# A nanobody against a DUF1488 family protein

The surface we are looking at has a loop near the N-terminus, a short piece of strand, and a helical face that mixes hydrophobic and charged side chains. It belongs to our target, a DUF1488 family protein from an unclassified Caballeronia, and the binder that covers it is a nanobody. Every structure and outcome here is a computer prediction, untested by experiment.

The target sequence: MELPINQPPLRLTKRGVEFSVMRNNQSIACVMKIEALQQFFWLEPSAADQRILRCFLDGRARIFAVAERKTPICSDNSILLTAKDFRRH

The starting nanobody: EVQLVESGGGVVQPGGSLRLSCVASRILSDMSPLAWYRQTPGNQRDWLATIVGDYPPMYADSVKGRFTVSRDNAKNTVYLQMNSLRPEDTALYYCRDDLNDYWGQGTLVTVSS

Structure prediction before any mutation:
């Protein structure tokens, strides 16, 4: 039986792009929804996995800044980034 | 199918350095996340570092500042430069293609006086 990986480094799943940020010396799991990439980071519809990862990584500075400021969802202590997190007033 | 082969492991004193190599049997996409992991007996594999294309590498806190991951696309090779080694760095070190779930067989690093 394979032992589980202690934390995911960078993954693309049905939930979106999974990654982690550090807050107060704690690693917090995050998910970037594909819709947010489409609306605010120029991702085309039906993009292939490699294109999605490139889009995420091109926008990484802004995505991580937003994730580091957002409050985790209490039920699983994770941060979900959606399109509304990238809108300006 | 891609084969990943790690090399460069060995015995080193605390404070020493080693450079590990991971060679792929064919050219991988530069958007494949190539990562280093390590494992001690009876424990899960710990993620250490990931490199994707020319993007800045990612590191686990336990190795940040001591380990550097890099790649040489002409040689189809990923490196892990390990500096300031400690006894707790003793482990079997693996490289992995995280997108396609290909693993190498590992290379042993022992840090002891």

We number sequentially along each chain, without an antibody numbering scheme. Replacements are always in the binder, and each trial is compared with the current lead, the best design so far. For now that is the starting nanobody, which has no reliably predicted position on the target.

## The binder's CDR loops

Trial 1 combines p.Tyr55Phe in CDR2 with p.Asp101Glu in CDR3, and computed binding goes down. One removes a hydroxyl and the other lengthens an acid, but neither design docks convincingly, so contacts cannot tell us why.

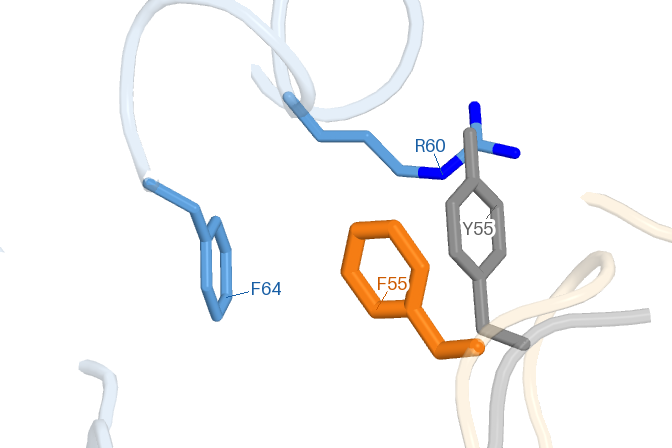
The p.Tyr55Phe site near target Arg60 and Phe64, with the old binder laid onto the new pose, the old side chain gray, the new one orange and target residues blue. Only one of the repeated predictions is pictured each time, with dashes for its possible hydrogen bonds; the text counts only contacts that most of the models share.

Trial 2, with p.Ser29Ile in CDR1, p.Val52Ile in CDR2 and p.Asp98Asn in CDR3, is computed to be unfavorable. The binder gains hydrophobic bulk and loses a charge, yet its placement stays uncertain.

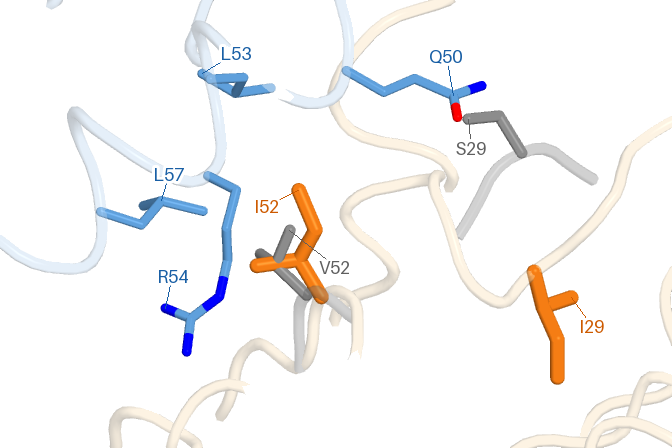
The p.Val52Ile and p.Ser29Ile sites near target Gln50, Leu53, Arg54 and Leu57, with the old binder laid onto the new pose.

In trial 3, p.Met31Ile in CDR1 and p.Tyr55Arg in CDR2 are predicted to destabilize the complex. Again there is no dependable pose to interpret, and the starting design stays.

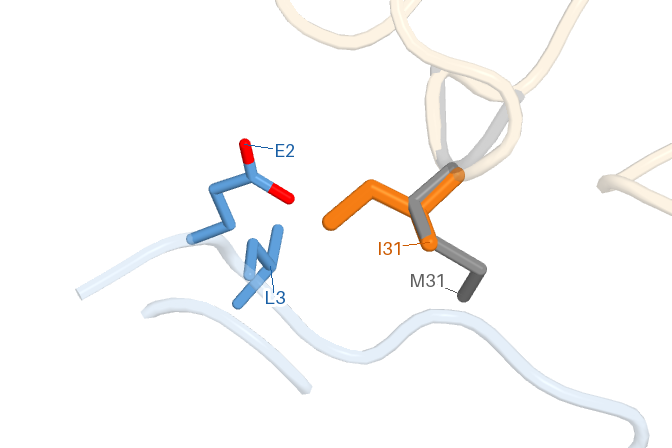
The p.Met31Ile site near target Glu2 and Leu3, with the old binder laid onto the new pose.

Trial 4 brings p.Asp30Glu in CDR1 and p.Met58Phe in CDR2, and computed binding goes up. Now we have a pose to read. The binder's Glu30 forms a salt bridge with target Arg54, and its Phe58 rests against target Pro9 and Leu57. A longer acid and a rigid hydrophobic ring both plausibly suit these partners, though we cannot divide the credit. This design becomes the current lead.

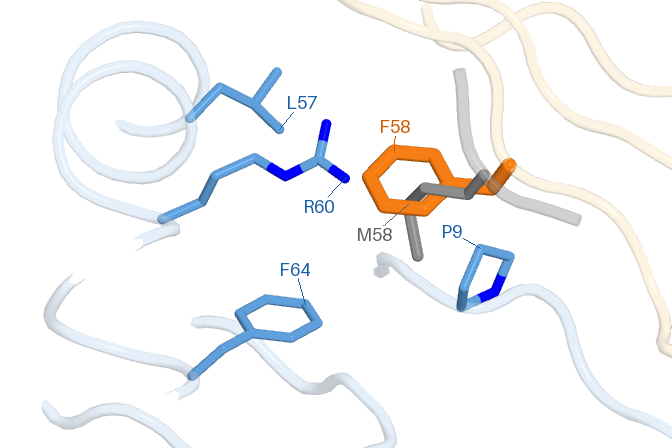
The p.Met58Phe replacement with target Pro9, Leu57, Arg60 and Phe64.

## The helical face around target Leu57

Trial 5 pairs p.Thr50Glu with p.Tyr55Ile, both in CDR2, and is computed to be strongly unfavorable. In the current lead, binder Thr50 touches target Pro9, while binder Tyr55 hydrogen-bonds to target Arg54 and Asp58 and lies against Leu57 and Asp58. The variant has no reliable pose. A charge beside proline, the missing ring, or both could be responsible.

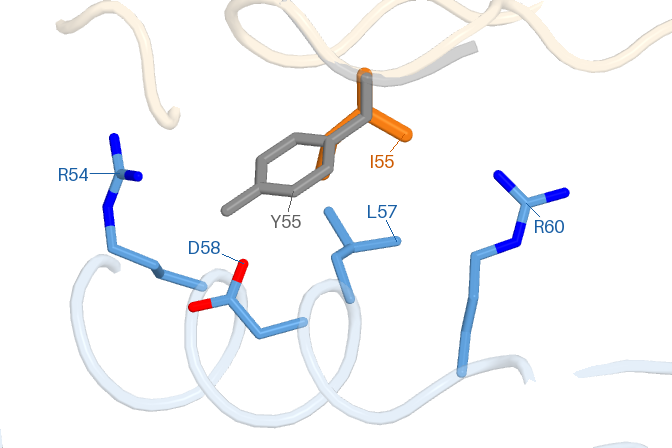
The p.Tyr55Ile replacement with target Arg54, Leu57, Asp58 and Arg60, the variant laid onto the earlier pose.

With p.Tyr55Phe and, in CDR3, p.Leu99Gln, trial 6 sends computed binding sharply up. Binder Phe55 gives up the tyrosine's hydrogen bonds but lies across target Arg54, Leu57 and Asp58, so the hydroxyl looks dispensable. Binder Leu99 sat against the target's charged Asp49; Gln99 instead meets Arg11 and Leu12 and hydrogen-bonds to the Leu12 backbone, something a leucine side chain cannot do.

The wider interface shifts too. Binder Pro33 moves from target Leu53 to Leu10, and framework Tyr37 and Gln44 pick up target Ile5 and Pro4 while other framework contacts lapse. We carry both replacements forward, without knowing which matters more.

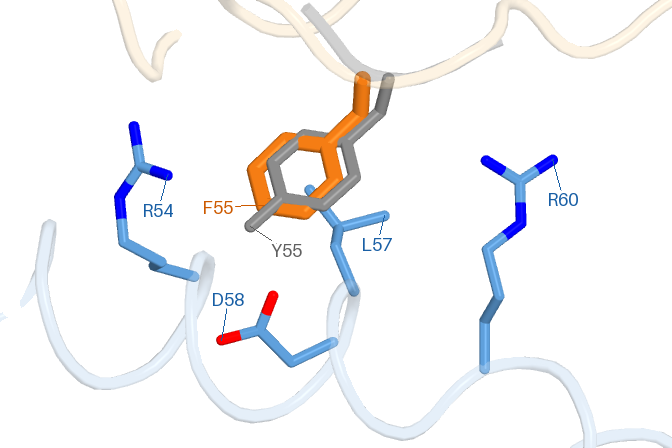
The p.Tyr55Phe replacement with target Arg54, Leu57, Asp58 and Arg60.

## Target Leu10, Leu53 and Arg60

Trial 7 introduces p.Pro33Ile in CDR1 and p.Pro56Asp in CDR2, and is predicted to destabilize the complex greatly. Binder Ile33 adds target Leu53 to the existing Leu10 contact. However, binder Pro56 made a backbone hydrogen bond to target Arg60, and Asp56 only grazes that residue. CDR1 contacts also rearrange, with Ser29 losing its hydrogen bond to target Gln50. Perhaps proline's rigidity helps shape CDR2, and an opposite charge near the arginine is no substitute.

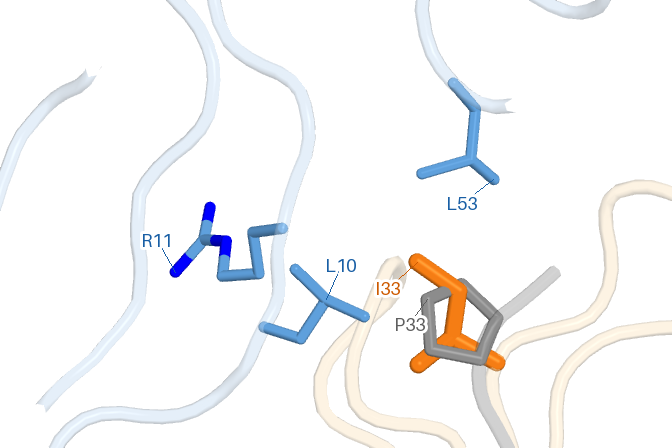
The p.Pro33Ile replacement with target Leu10, Arg11 and Leu53.

Trial 8 repeats p.Pro33Ile and p.Pro56Asp and adds p.Asp101Glu; computed binding goes down, though less steeply. Binder positions 33 and 56 behave as before. Binder Asp101 had no steady partner, whereas the longer Glu101 reaches target Arg11. As the only sequence difference from trial 7, it seems to soften the loss. The trial 6 design remains the current lead.

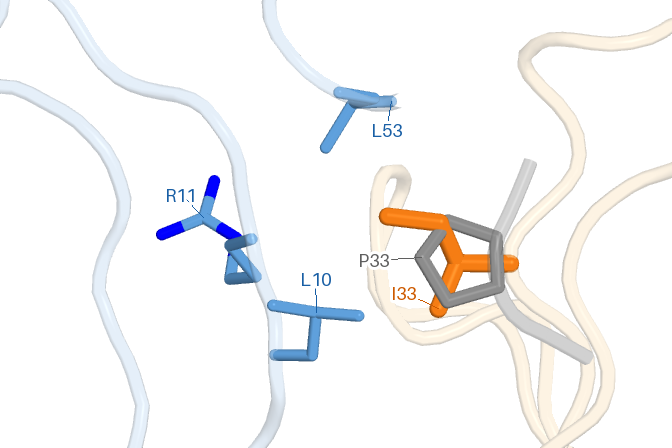
The p.Pro33Ile replacement in this variant, with target Leu10, Arg11 and Leu53.

## The patch at target Leu57, Arg60 and Phe64

In trial 9, p.Phe58Lys and p.Asp98Tyr are computed to be highly unfavorable. In the current lead, binder Phe58 nestles against target Leu57, Arg60 and Phe64, and binder Asp98 touches target Pro9. The variant cannot be placed with confidence. Lysine would bring a positive charge beside an arginine, and tyrosine may crowd the proline.

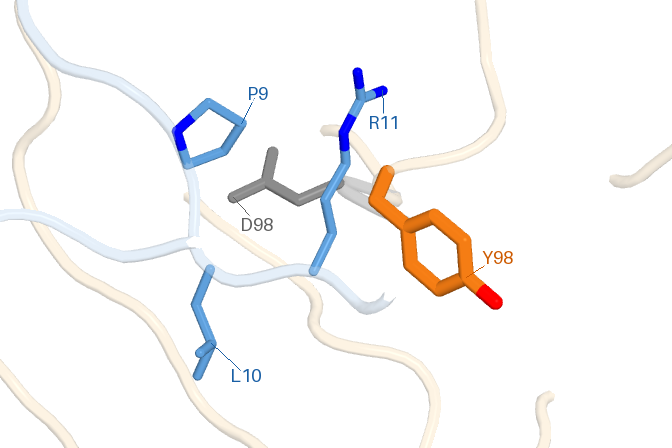
The p.Asp98Tyr replacement with target Pro9, Leu10 and Arg11, the variant laid onto the earlier pose.

Computed binding falls steeply in trial 10, with p.Ser29Asp and p.Phe58Leu. Binder Asp29 keeps serine's hydrogen bond to target Gln50, but binder Leu58 merely brushes target Arg60 and leaves Leu57 and Phe64. The binder's Pro56 bond to target Arg60 and its Gln99 packing on target Leu12 also go. Hydrophobicity alone is apparently not enough at binder position 58.

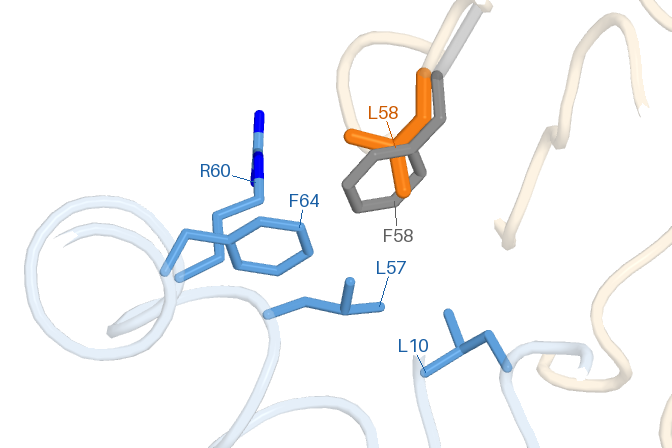
The p.Phe58Leu replacement with target Leu10, Leu57, Arg60 and Phe64.

Trial 11 makes p.Met31Thr, p.Phe58Trp and p.Gln99Val, which together are predicted to be severely destabilizing. No trustworthy pose remains. Threonine may be too short to span target Gln50, Leu53 and Arg54 as binder Met31 does, tryptophan may overfill the phenylalanine's place, and valine has no amide to offer the target's Leu12 backbone.

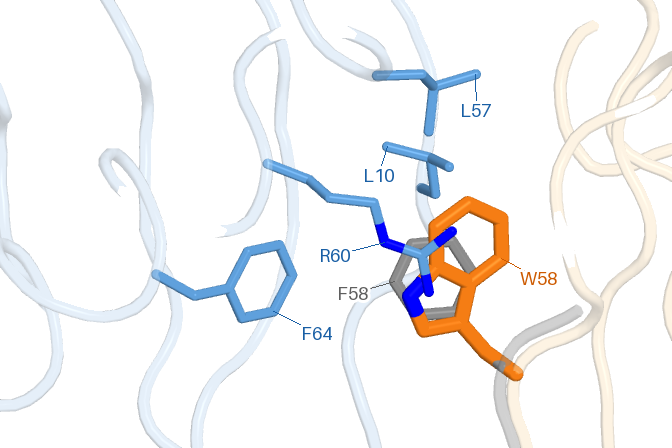
The p.Phe58Trp replacement with target Leu10, Leu57, Arg60 and Phe64, the variant laid onto the earlier pose.

Trial 12, combining p.Ser32Ala in CDR1 with p.Pro56Asp and p.Phe58Met, is computed to be unfavorable. Binder position 32 has no steady contact either way. This time binder Asp56 keeps the backbone bond to target Arg60, so that bond does not strictly require proline. Binder Met58 only skims target Leu10 and Arg60, making lost ring packing a likely cost.

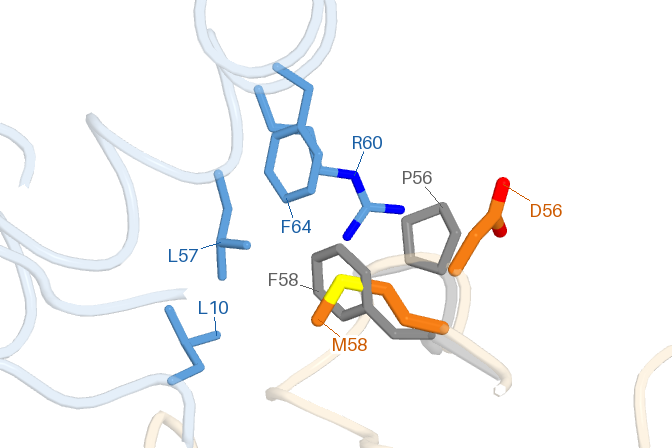
The p.Phe58Met and p.Pro56Asp replacements with target Leu10, Leu57, Arg60 and Phe64.

## CDR2 along the target helix

For p.Val52Thr with p.Pro56Ile, in trial 13, computed binding drops a long way. Binder Val52 had rested on target Leu57, with binder Pro56 bonded to target Arg60; now the pose is uncertain. Threonine would put a hydroxyl against a leucine, and isoleucine may change the loop's shape.

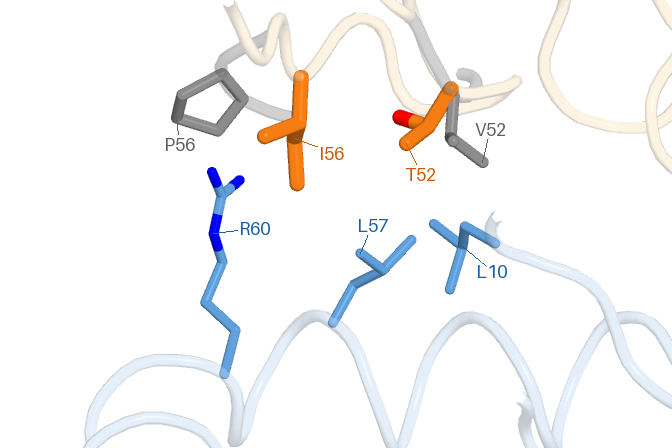
The p.Val52Thr and p.Pro56Ile replacements with target Leu10, Leu57 and Arg60, the variant laid onto the earlier pose.

Trial 14 takes p.Phe55Ile and p.Asp98Ser and is computed to be very unfavorable. As in trial 5, a binder with Ile55 fails to dock reliably. A branched side chain may cover target Arg54, Leu57 and Asp58 less well than a flat ring, though shortening binder Asp98 beside target Pro9 could also matter.

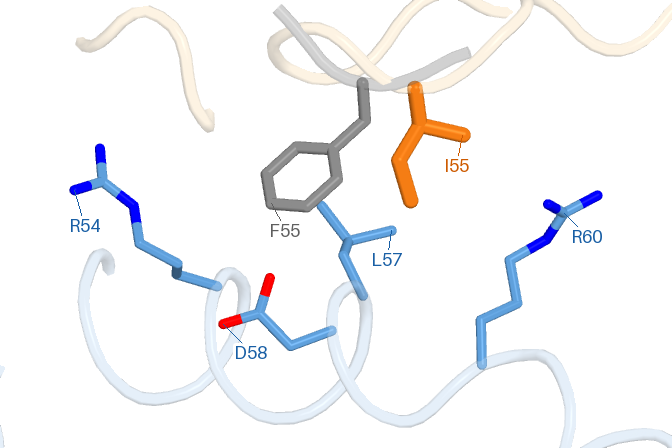
The p.Phe55Ile replacement with target Arg54, Leu57, Asp58 and Arg60.

In trial 15, p.Phe55Asn and p.Asp98Ile are predicted to destabilize the complex markedly. The same helix and Pro9 contacts are at stake, and the pose again becomes unreliable. Small, polar asparagine seems a poor cover for target Leu57, but we cannot separate its effect from the isoleucine's.

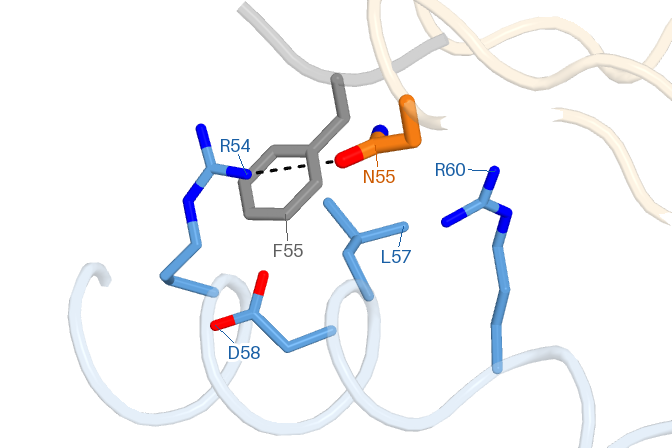
The p.Phe55Asn replacement with target Arg54, Leu57, Asp58 and Arg60.

Trial 16 tries p.Val52Ile and p.Phe58Tyr, and computed binding goes far down. These add just a carbon and a hydroxyl to side chains that both touched target Leu57, yet the model no longer settles on a pose. That suggests little spare room at one site or both.

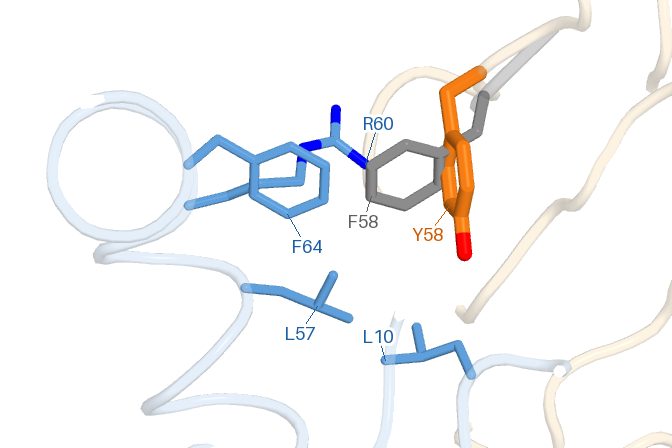
The p.Phe58Tyr replacement with target Leu10, Leu57, Arg60 and Phe64.

The replacements of trial 17, p.Asp54Tyr, p.Phe55Leu and p.Phe58Met, are computed to be deeply unfavorable. Binder Asp54 had only slight contact with target Arg54, so removing both phenylalanines from the helix is the likelier cause. Without a credible pose, that remains an inference.

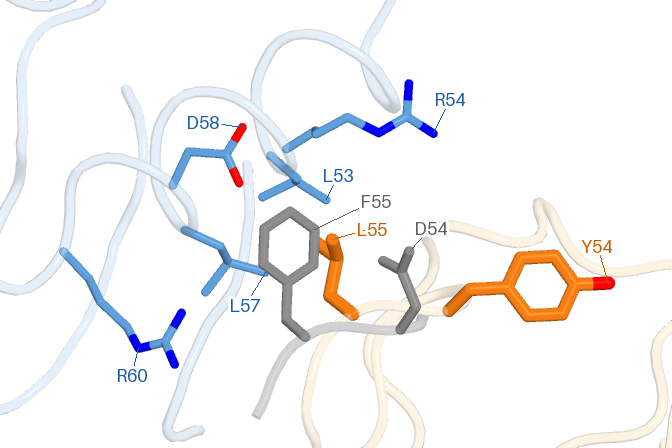
The p.Phe55Leu and p.Asp54Tyr replacements with target Leu53, Arg54, Leu57, Asp58 and Arg60.

## The strand at target Arg11 and Leu12

Trial 18 joins p.Asp54Ser, p.Phe58Tyr and p.Gln99Glu, with a large fall in computed binding. As before with binder Tyr58, the placement is doubtful. Binder Glu99 might seem suited to target Arg11, but unlike glutamine its charged side chain cannot donate a hydrogen bond, which may matter at the target's Leu12 backbone.

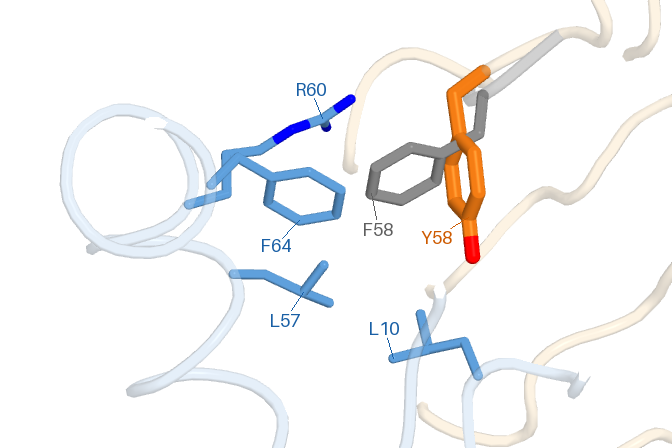
The p.Phe58Tyr replacement with target Leu10, Leu57, Arg60 and Phe64, the variant laid onto the earlier pose.

Trial 19 combines p.Ser32Ala, p.Pro33Ile and p.Asp101Glu, and is predicted to stabilize the complex. Binder Ala32, like the serine, has no steady partner, while Ile33 extends proline's contact with target Leu10 to Leu53. Binder Glu101 forms a salt bridge with target Arg11, and a close approach of like charges between that arginine and binder Arg96 disappears. Binder Gln99 trades its packing on Arg11 for a backbone hydrogen bond.

Compared with trial 8, this design keeps Pro56 and adds Ala32, which points toward Asp56 as the earlier liability without isolating it. All three replacements are kept.

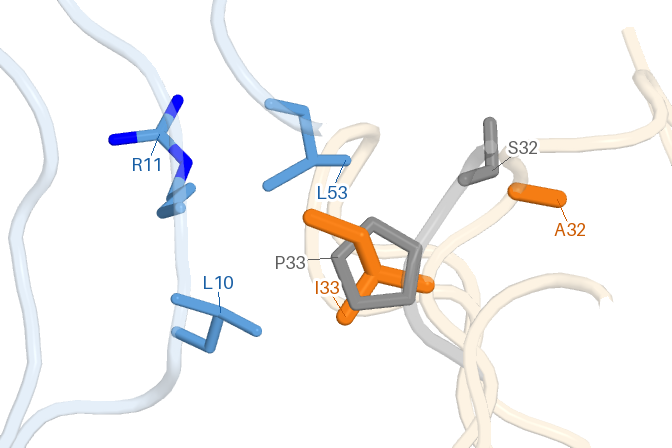
The p.Pro33Ile and p.Ser32Ala replacements with target Leu10, Arg11 and Leu53.

## The whole interface

The trial 19 design is the best overall, with a confidently modelled interface and computed binding far above the start. It carries p.Asp30Glu, p.Ser32Ala, p.Pro33Ile, p.Tyr55Phe, p.Met58Phe, p.Leu99Gln and p.Asp101Glu. Notice that Phe55 and Glu101 together were computed to be unfavorable in trial 1, so their value appears to depend on the rest of the binder.

The final sequence: EVQLVESGGGVVQPGGSLRLSCVASRILSEMAILAWYRQTPGNQRDWLATIVGDFPPFYADSVKGRFTVSRDNAKNTVYLQMNSLRPEDTALYYCRDDQNEYWGQGTLVTVSS

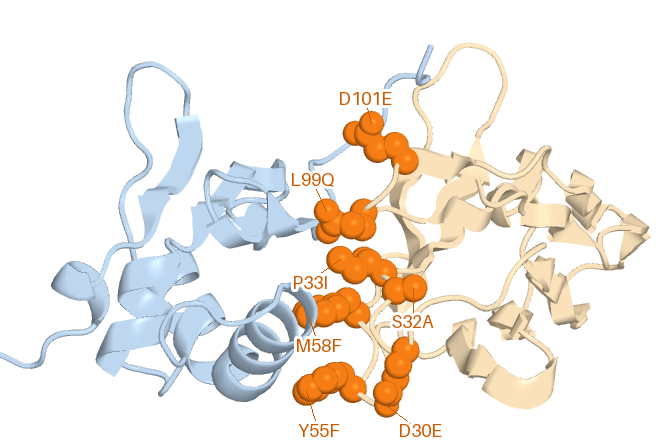
The whole final complex, with the target pale blue, the binder pale orange and side chains that differ from the start as orange spheres.

So what does this target want? On its helix, the predictions favor phenylalanine at binder position 55, across Arg54, Leu57 and Asp58, and at binder position 58, against Leu57, Arg60 and Phe64. They favor keeping binder Pro56 by target Arg60 and Ser29 by target Gln50, with hydrophobic Met31, Ile33 and Val52 around target Leu53.

At the strand, they favor a neutral amide at binder position 99 for the target's Leu12 backbone, and an acid at binder position 101 long enough to reach target Arg11. The target's N-terminal loop, from Pro4 to Gln7, is held by unchanged framework residues: Tyr37, Gln44 through Trp47, and Trp103. Binder Asp98 stays against target Pro9.

The predictions argue against giving up the ring at binder position 55, against smaller, larger or more polar substitutes for Phe58, and against disturbing Val52, Pro56 or Asp98. Since every trial changes several residues at once, these are patterns across combinations, and no single replacement is established on its own.